The target is a biliverdin-producing heme oxygenase from Erythrobacteraceae.

Target sequence: MSESLEPDRSKERRRQTLRLHLRGATAALHDRLDTAMRPPEDWRARGEYVRFLTTQYEARVPIEKWLFENAPEELTPPEQSPLLAHDIAALGAQLPARRVEFALKDKGDASMLGAAWVLAGSSLGNRAMLHDMRRVLPDQNQWPAAFLSSTAMTEFWQGLRPALEAPASVHDEELAEQAARQIFDHFLAVADAMRPQDRVEQTQ

Starting nanobody, numbered sequentially along the chain: EVQLVESGGGLVQAGGSLRLSCVASGITKRLGAMAWYRQPPGNERDWVATIGSGDILYADSVKGRFTVSRDNAKNTLYLQMNSLEPEDTATYYCWDGMRDIWGQGTLVTVSS

All structures and binding effects here are computed predictions, and none has been checked by experiment.

The first step is M98V in the binder's CDR3, and predicted affinity stays about level. Valine rests against the target's F68 and E79, as methionine does, so a smaller hydrophobic side chain seems able to do the same job. Elsewhere, the binder's W95 gains a contact with target A85, while its K29 and R30 lose hydrogen bonds. The starting design remains the incumbent, the best design so far.

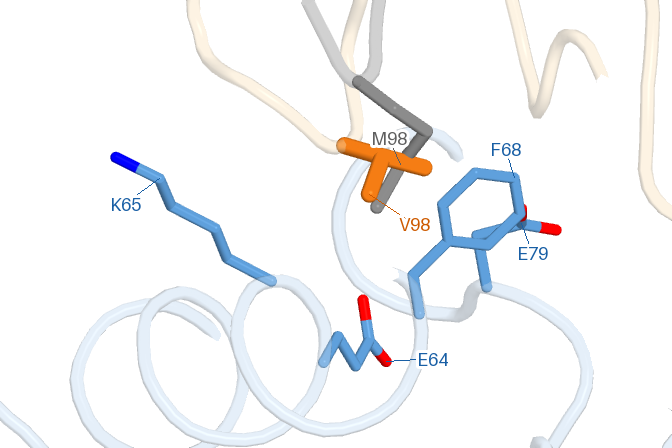
M98V beside target E64, K65, F68 and E79, with the old side chain in gray, the new one in orange and target residues in blue. Here and below, any dashes link polar atoms that lie close in one sampled model; the text goes by what most predictions agree on, which may be fewer bonds.

With A33F in CDR1, computed binding goes down. The alanine lies against the target's E79 and P82, whereas the phenylalanine variant cannot be placed on the target with confidence. A space that suits a methyl group may be too tight for an aromatic ring.

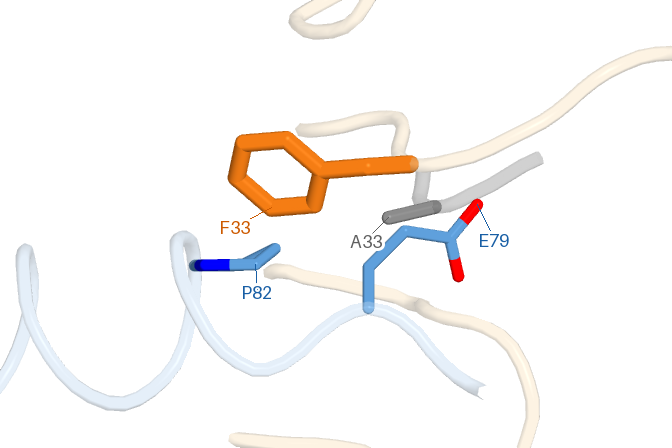
A33F with target residues E79 and P82.

T50K, in CDR2, is predicted to be very harmful. The threonine only grazes target P82, and with lysine there is no reliable model of the complex. One plausible reading is that a long, charged side chain has neither room nor a suitable partner beside that proline.

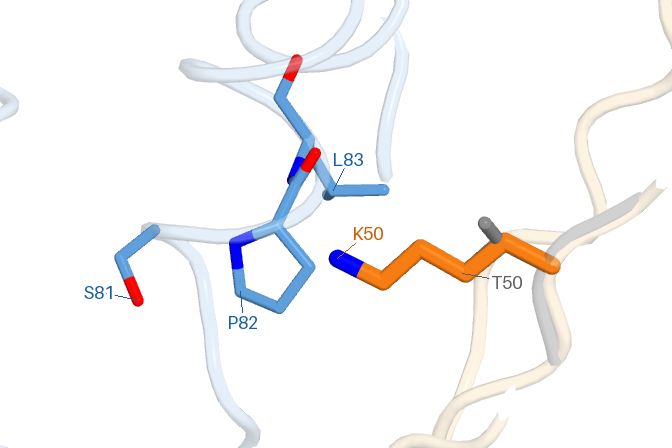
T50K laid onto the earlier design's pose, near target S81, P82 and L83.

Next comes M98W in CDR3, and predicted affinity falls. Methionine contacts the target's F68 and E79, but the tryptophan variant has no dependable binding position to compare with it. In this sequence, a rigid double ring may be harder to accommodate than a flexible chain.

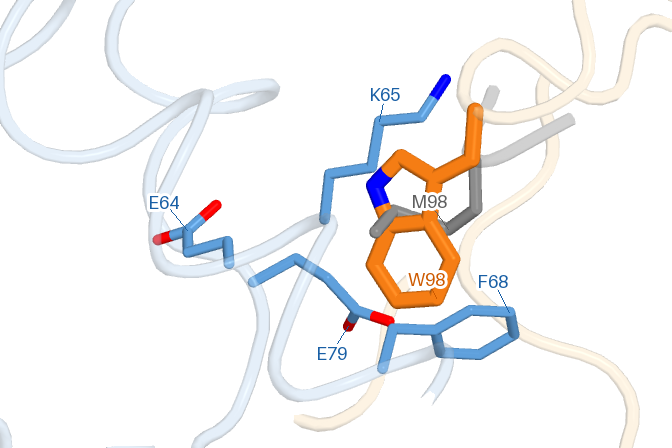
M98W superimposed on the earlier design's pose, with target E64, K65, F68 and E79.

The CDR1 replacement K29T is expected to give a weaker binder. Lysine forms a hydrogen bond to the backbone of target E69, which the much shorter threonine may be unable to reach. That remains an inference, because the variant's placement is uncertain.

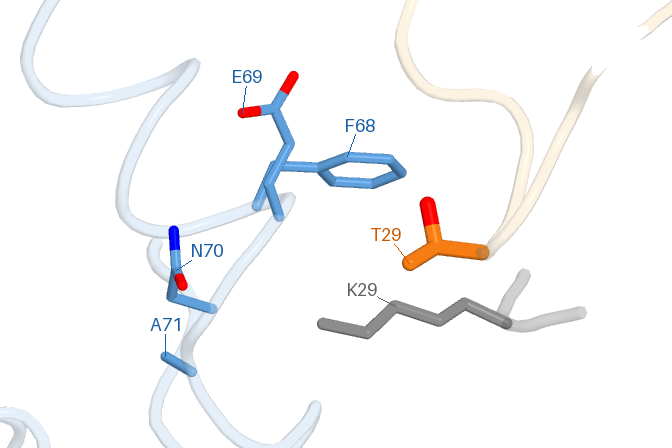
K29T alongside target F68, E69, N70 and A71.

With G32P, also in CDR1, predicted affinity rises sharply. Glycine only brushes the target's F68 and E79, while proline sets its ring against F68. The binder's M98 also picks up target K65, although the hydrogen bonds from R30 to target T76 and from S53 to target E79 disappear. Proline offers the aromatic ring a nonpolar surface and restricts the backbone, which may hold the loop in a useful shape. The G32P design becomes the incumbent.

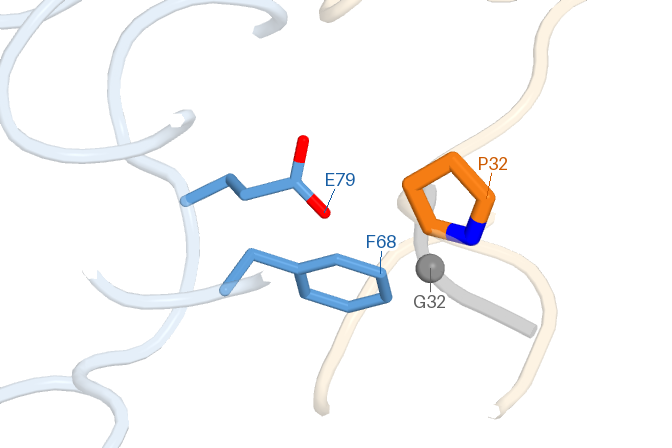
G32P with target residues F68 and E79.

M98W is now tried with P32 in place, and computed binding drops steeply. Methionine touches target K65, F68 and E79, and its backbone hydrogen-bonds to the target's R98. Tryptophan keeps the packing and adds hydrogen bonds to target E64 and S81, but loses the bond to R98. The binder's P32 also comes away from F68, K29 loses its bond to the target's A71 backbone, and S53 leaves target P78 while bonding to E79. The large ring seems to win its contacts at its neighbors' expense.

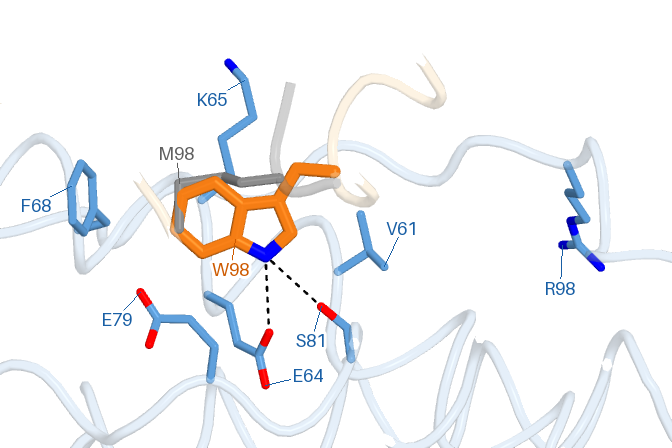
M98W among target V61, E64, K65, F68, E79, S81 and R98.

R30Y in CDR1 makes the modelled interface deteriorate badly. Both arginine and tyrosine lie against the target's F68 and E73, so the contacts alone do not explain the result. Losing a positive charge next to the acidic E73 is a possible cause.

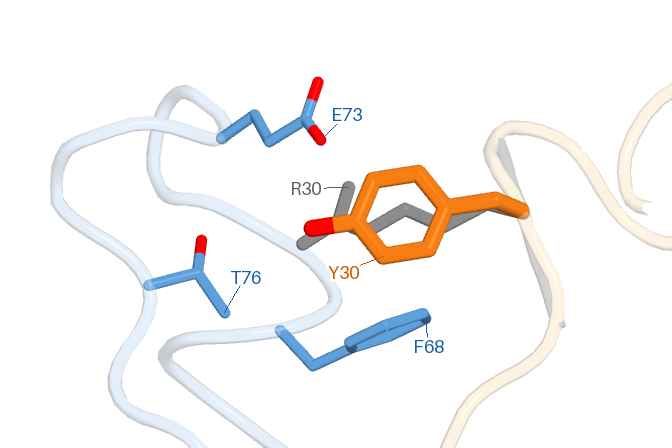
R30Y near target F68, E73 and T76.

In CDR2, L57Y is predicted to be harmful. Tyrosine meets the same target residues as leucine, L83 and A146, while the binder's D55 loses touch with L83 and its W95 gains target L95. This nonpolar patch may suit a compact aliphatic side chain better than a longer ring with a polar tip.

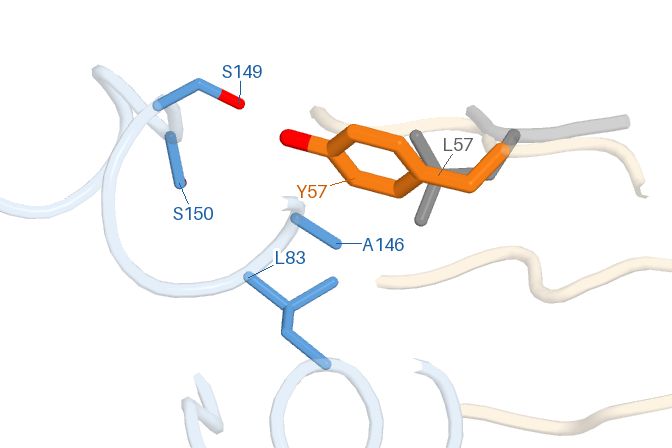
L57Y beside target L83, A146, S149 and S150.

The next step, P32L in CDR1, sends predicted affinity far down. The incumbent's proline sits against target F68, whereas the leucine variant yields no trustworthy arrangement of the two proteins. Leucine is also nonpolar, so hydrophobicity alone is unlikely to account for what proline contributes.

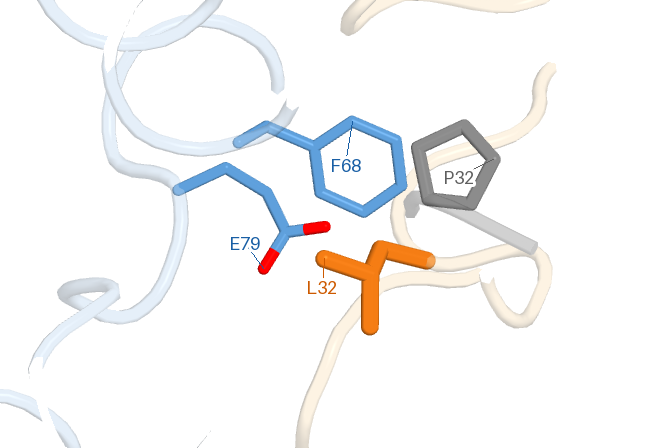
P32L with target residues F68 and E79.

Computed binding goes down with R99T in CDR3. The arginine makes only glancing contact with the target's K65, F68, E69 and R98, and threonine has no consistent partner at all. A regained hydrogen bond from binder S53 to target E79 does not make up the difference. Such light contacts explain little, though arginine's reach or its charge near E69 could matter.

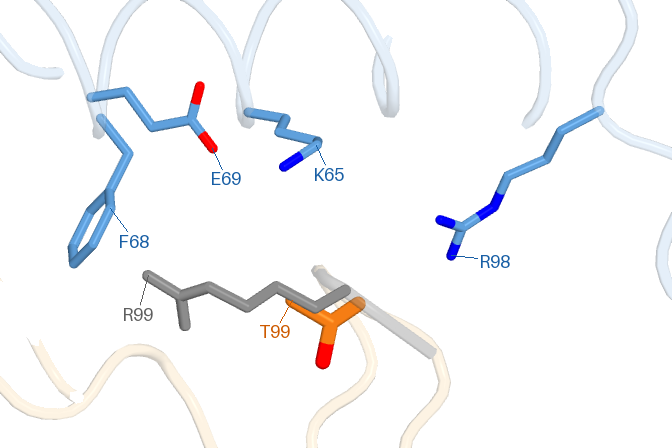
R99T near the target's K65, F68, E69 and R98.

P32V in CDR1 is expected to make a much weaker binder. Proline's contact with target F68 gives way to a complex that cannot be modelled with confidence. Valine is close to proline in size, which suggests that the ring's shape and its hold on the backbone are what count. The incumbent still carries G32P alone.

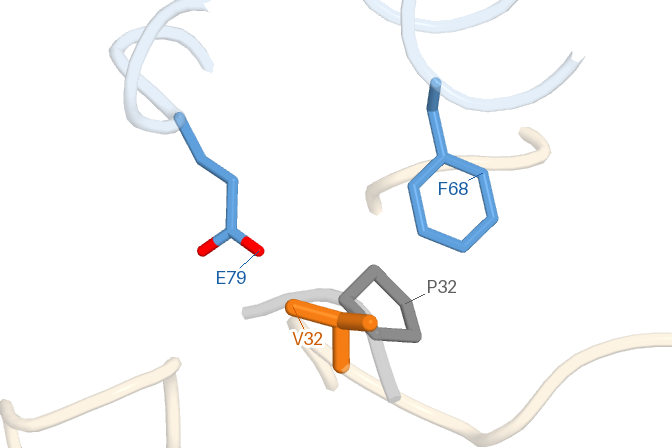
P32V beside target F68 and E79.

With G97F in CDR3, the modelled interface improves. Glycine offers only a backbone hydrogen bond to the target's R98. Phenylalanine preserves that bond and lays its ring across target S81, P82 and A85, with no contacts lost elsewhere. It appears to cover a surface that glycine leaves bare. G97F joins G32P in the incumbent.

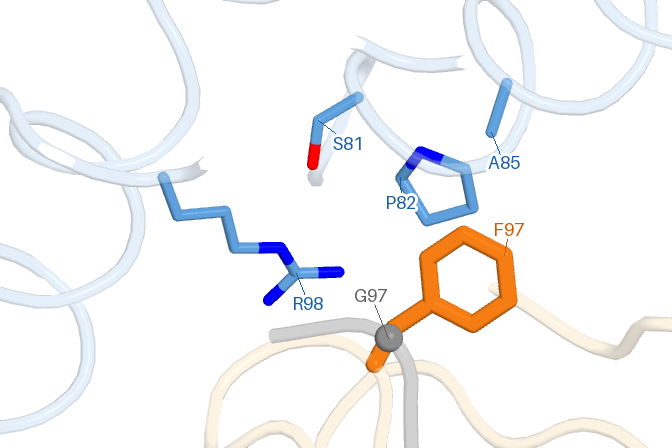
G97F with the target's S81, P82, A85 and R98.

M98W is tried on this incumbent, and predicted affinity rises. Here methionine touches only target K65 and F68, while tryptophan also reaches V61, E64 and E79 and hydrogen-bonds to E79. The binder's R30 regains its bond to target T76 and S53 bonds to the E79 backbone, although F97 loses its backbone bond to target R98.

Only F97 separates this variant from the earlier one combining P32 and W98, so the value of tryptophan depends on its neighbor. Perhaps F97 seats the loop so that the double ring fits without pulling P32 off F68. The incumbent now carries G32P, G97F and M98W.

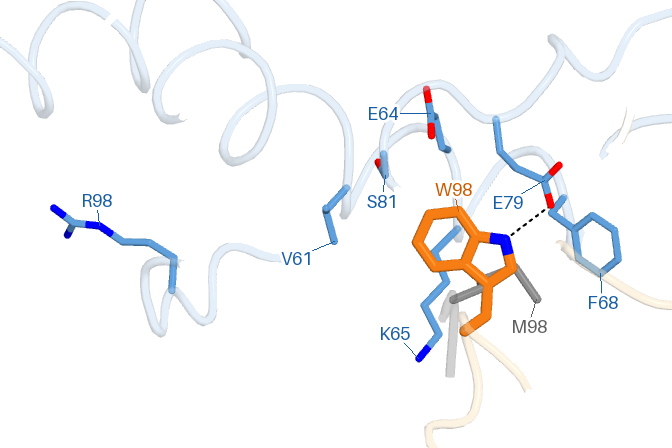
M98W surrounded by target V61, E64, K65, F68, E79, S81 and R98.

Back in CDR1, P32Y lowers computed binding. Tyrosine keeps proline's contact with target F68 and extends to T76 and E79. However, the binder's W98 loses both its contact with F68 and its hydrogen bond to E79, and S53 loses its bond to the E79 backbone. Tyrosine may compete with W98 for the same surface, and it also gives up proline's backbone restraint.

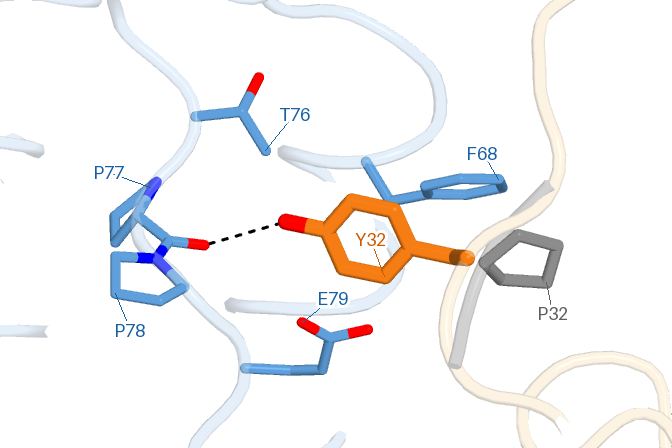
P32Y alongside target F68, T76, P77, P78 and E79.

F97E in CDR3 is predicted to be severely harmful. Phenylalanine rests on target S81 and P82, whereas glutamate hydrogen-bonds to the target's Y57 and S81 and forms a salt bridge with its R98. The contact with P82 goes, binder W98 leaves target V61, and binder R30 and S53 lose hydrogen bonds, though some other contacts appear. Burying a charge means stripping away its water, and the new polar bonds probably cannot repay both that cost and the lost packing.

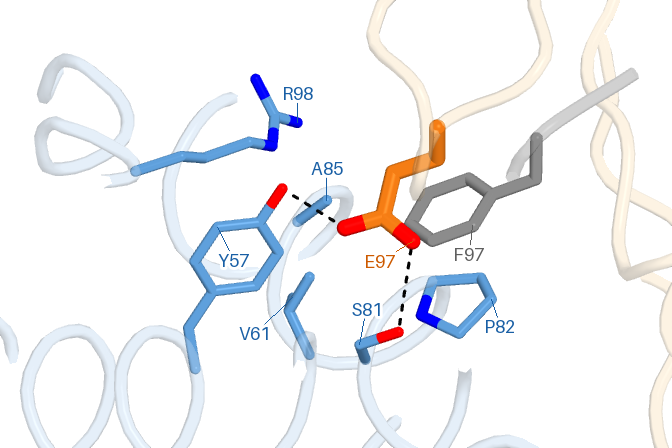
F97E among the target's Y57, V61, S81, P82, A85 and R98.

With F97R at the same position, predicted affinity falls. Arginine retains phenylalanine's contact with target P82, hydrogen-bonds to S81 and forms a salt bridge with E79. Meanwhile, the binder's A33 leaves P82, and its R30 trades packing against target F68 for hydrogen bonds to the target backbone. Arginine's long hydrocarbon stem may partly stand in for the ring, which could explain why it costs less than glutamate. The incumbent keeps F97.

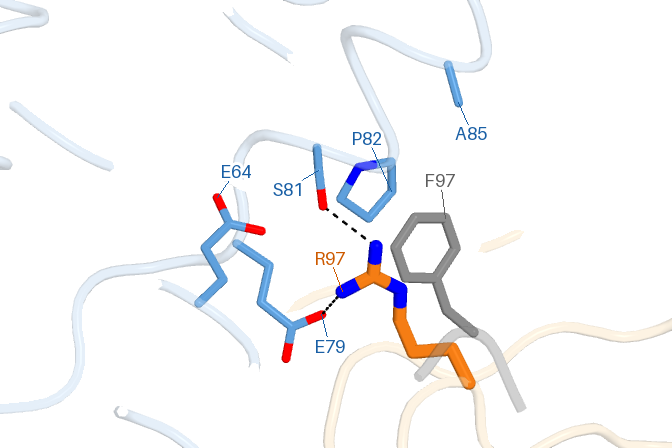
F97R near target E64, E79, S81, P82 and A85.

The best design overall carries G32P, G97F and M98W. It is expected to be a much stronger binder than the starting nanobody, and its interface is modelled with confidence.

Final sequence: EVQLVESGGGLVQAGGSLRLSCVASGITKRLPAMAWYRQPPGNERDWVATIGSGDILYADSVKGRFTVSRDNAKNTLYLQMNSLEPEDTATYYCWDFWRDIWGQGTLVTVSS

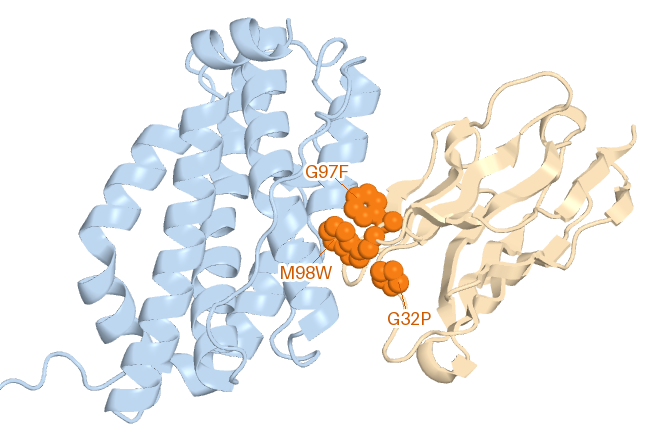
The whole final complex, with the target in pale blue, the binder in pale orange and the side chains that differ from the start as orange spheres.

The predictions favor a binder that covers the target's F68 and the stretch from E79 to P82 with well-fitted rings. That means proline at binder position 32 against F68, phenylalanine at 97 over S81 and P82, and tryptophan at 98 spanning V61, E64, K65, F68 and E79. Tryptophan is favored only once F97 is present. Without it, methionine does better, and valine matches methionine in the starting design.

Around that core, the models favor keeping the binder's long, basic side chains: K29 bonding to the target backbone at F68, E69 and A71, R30 beside F68, E73 and T76, and R99 despite its faint contacts. They prefer a small alanine at 33 against target P82, and leucine at 57 against target L83, H86 and A146. The binder's W47 meets target H86, while its S53 and D55 hydrogen-bond to target E79 and S150 respectively, but no step tests alternatives there.

The predictions argue against leucine, valine or tyrosine in place of P32, the aromatic replacements tried at 30, 33 and 57, threonine at 29 or 99, lysine at 50, and either charge at 97. Extra hydrogen bonds and salt bridges are an unreliable guide on this surface, where a new side chain tends to fare best when it adds packing and leaves its neighbors' packing intact.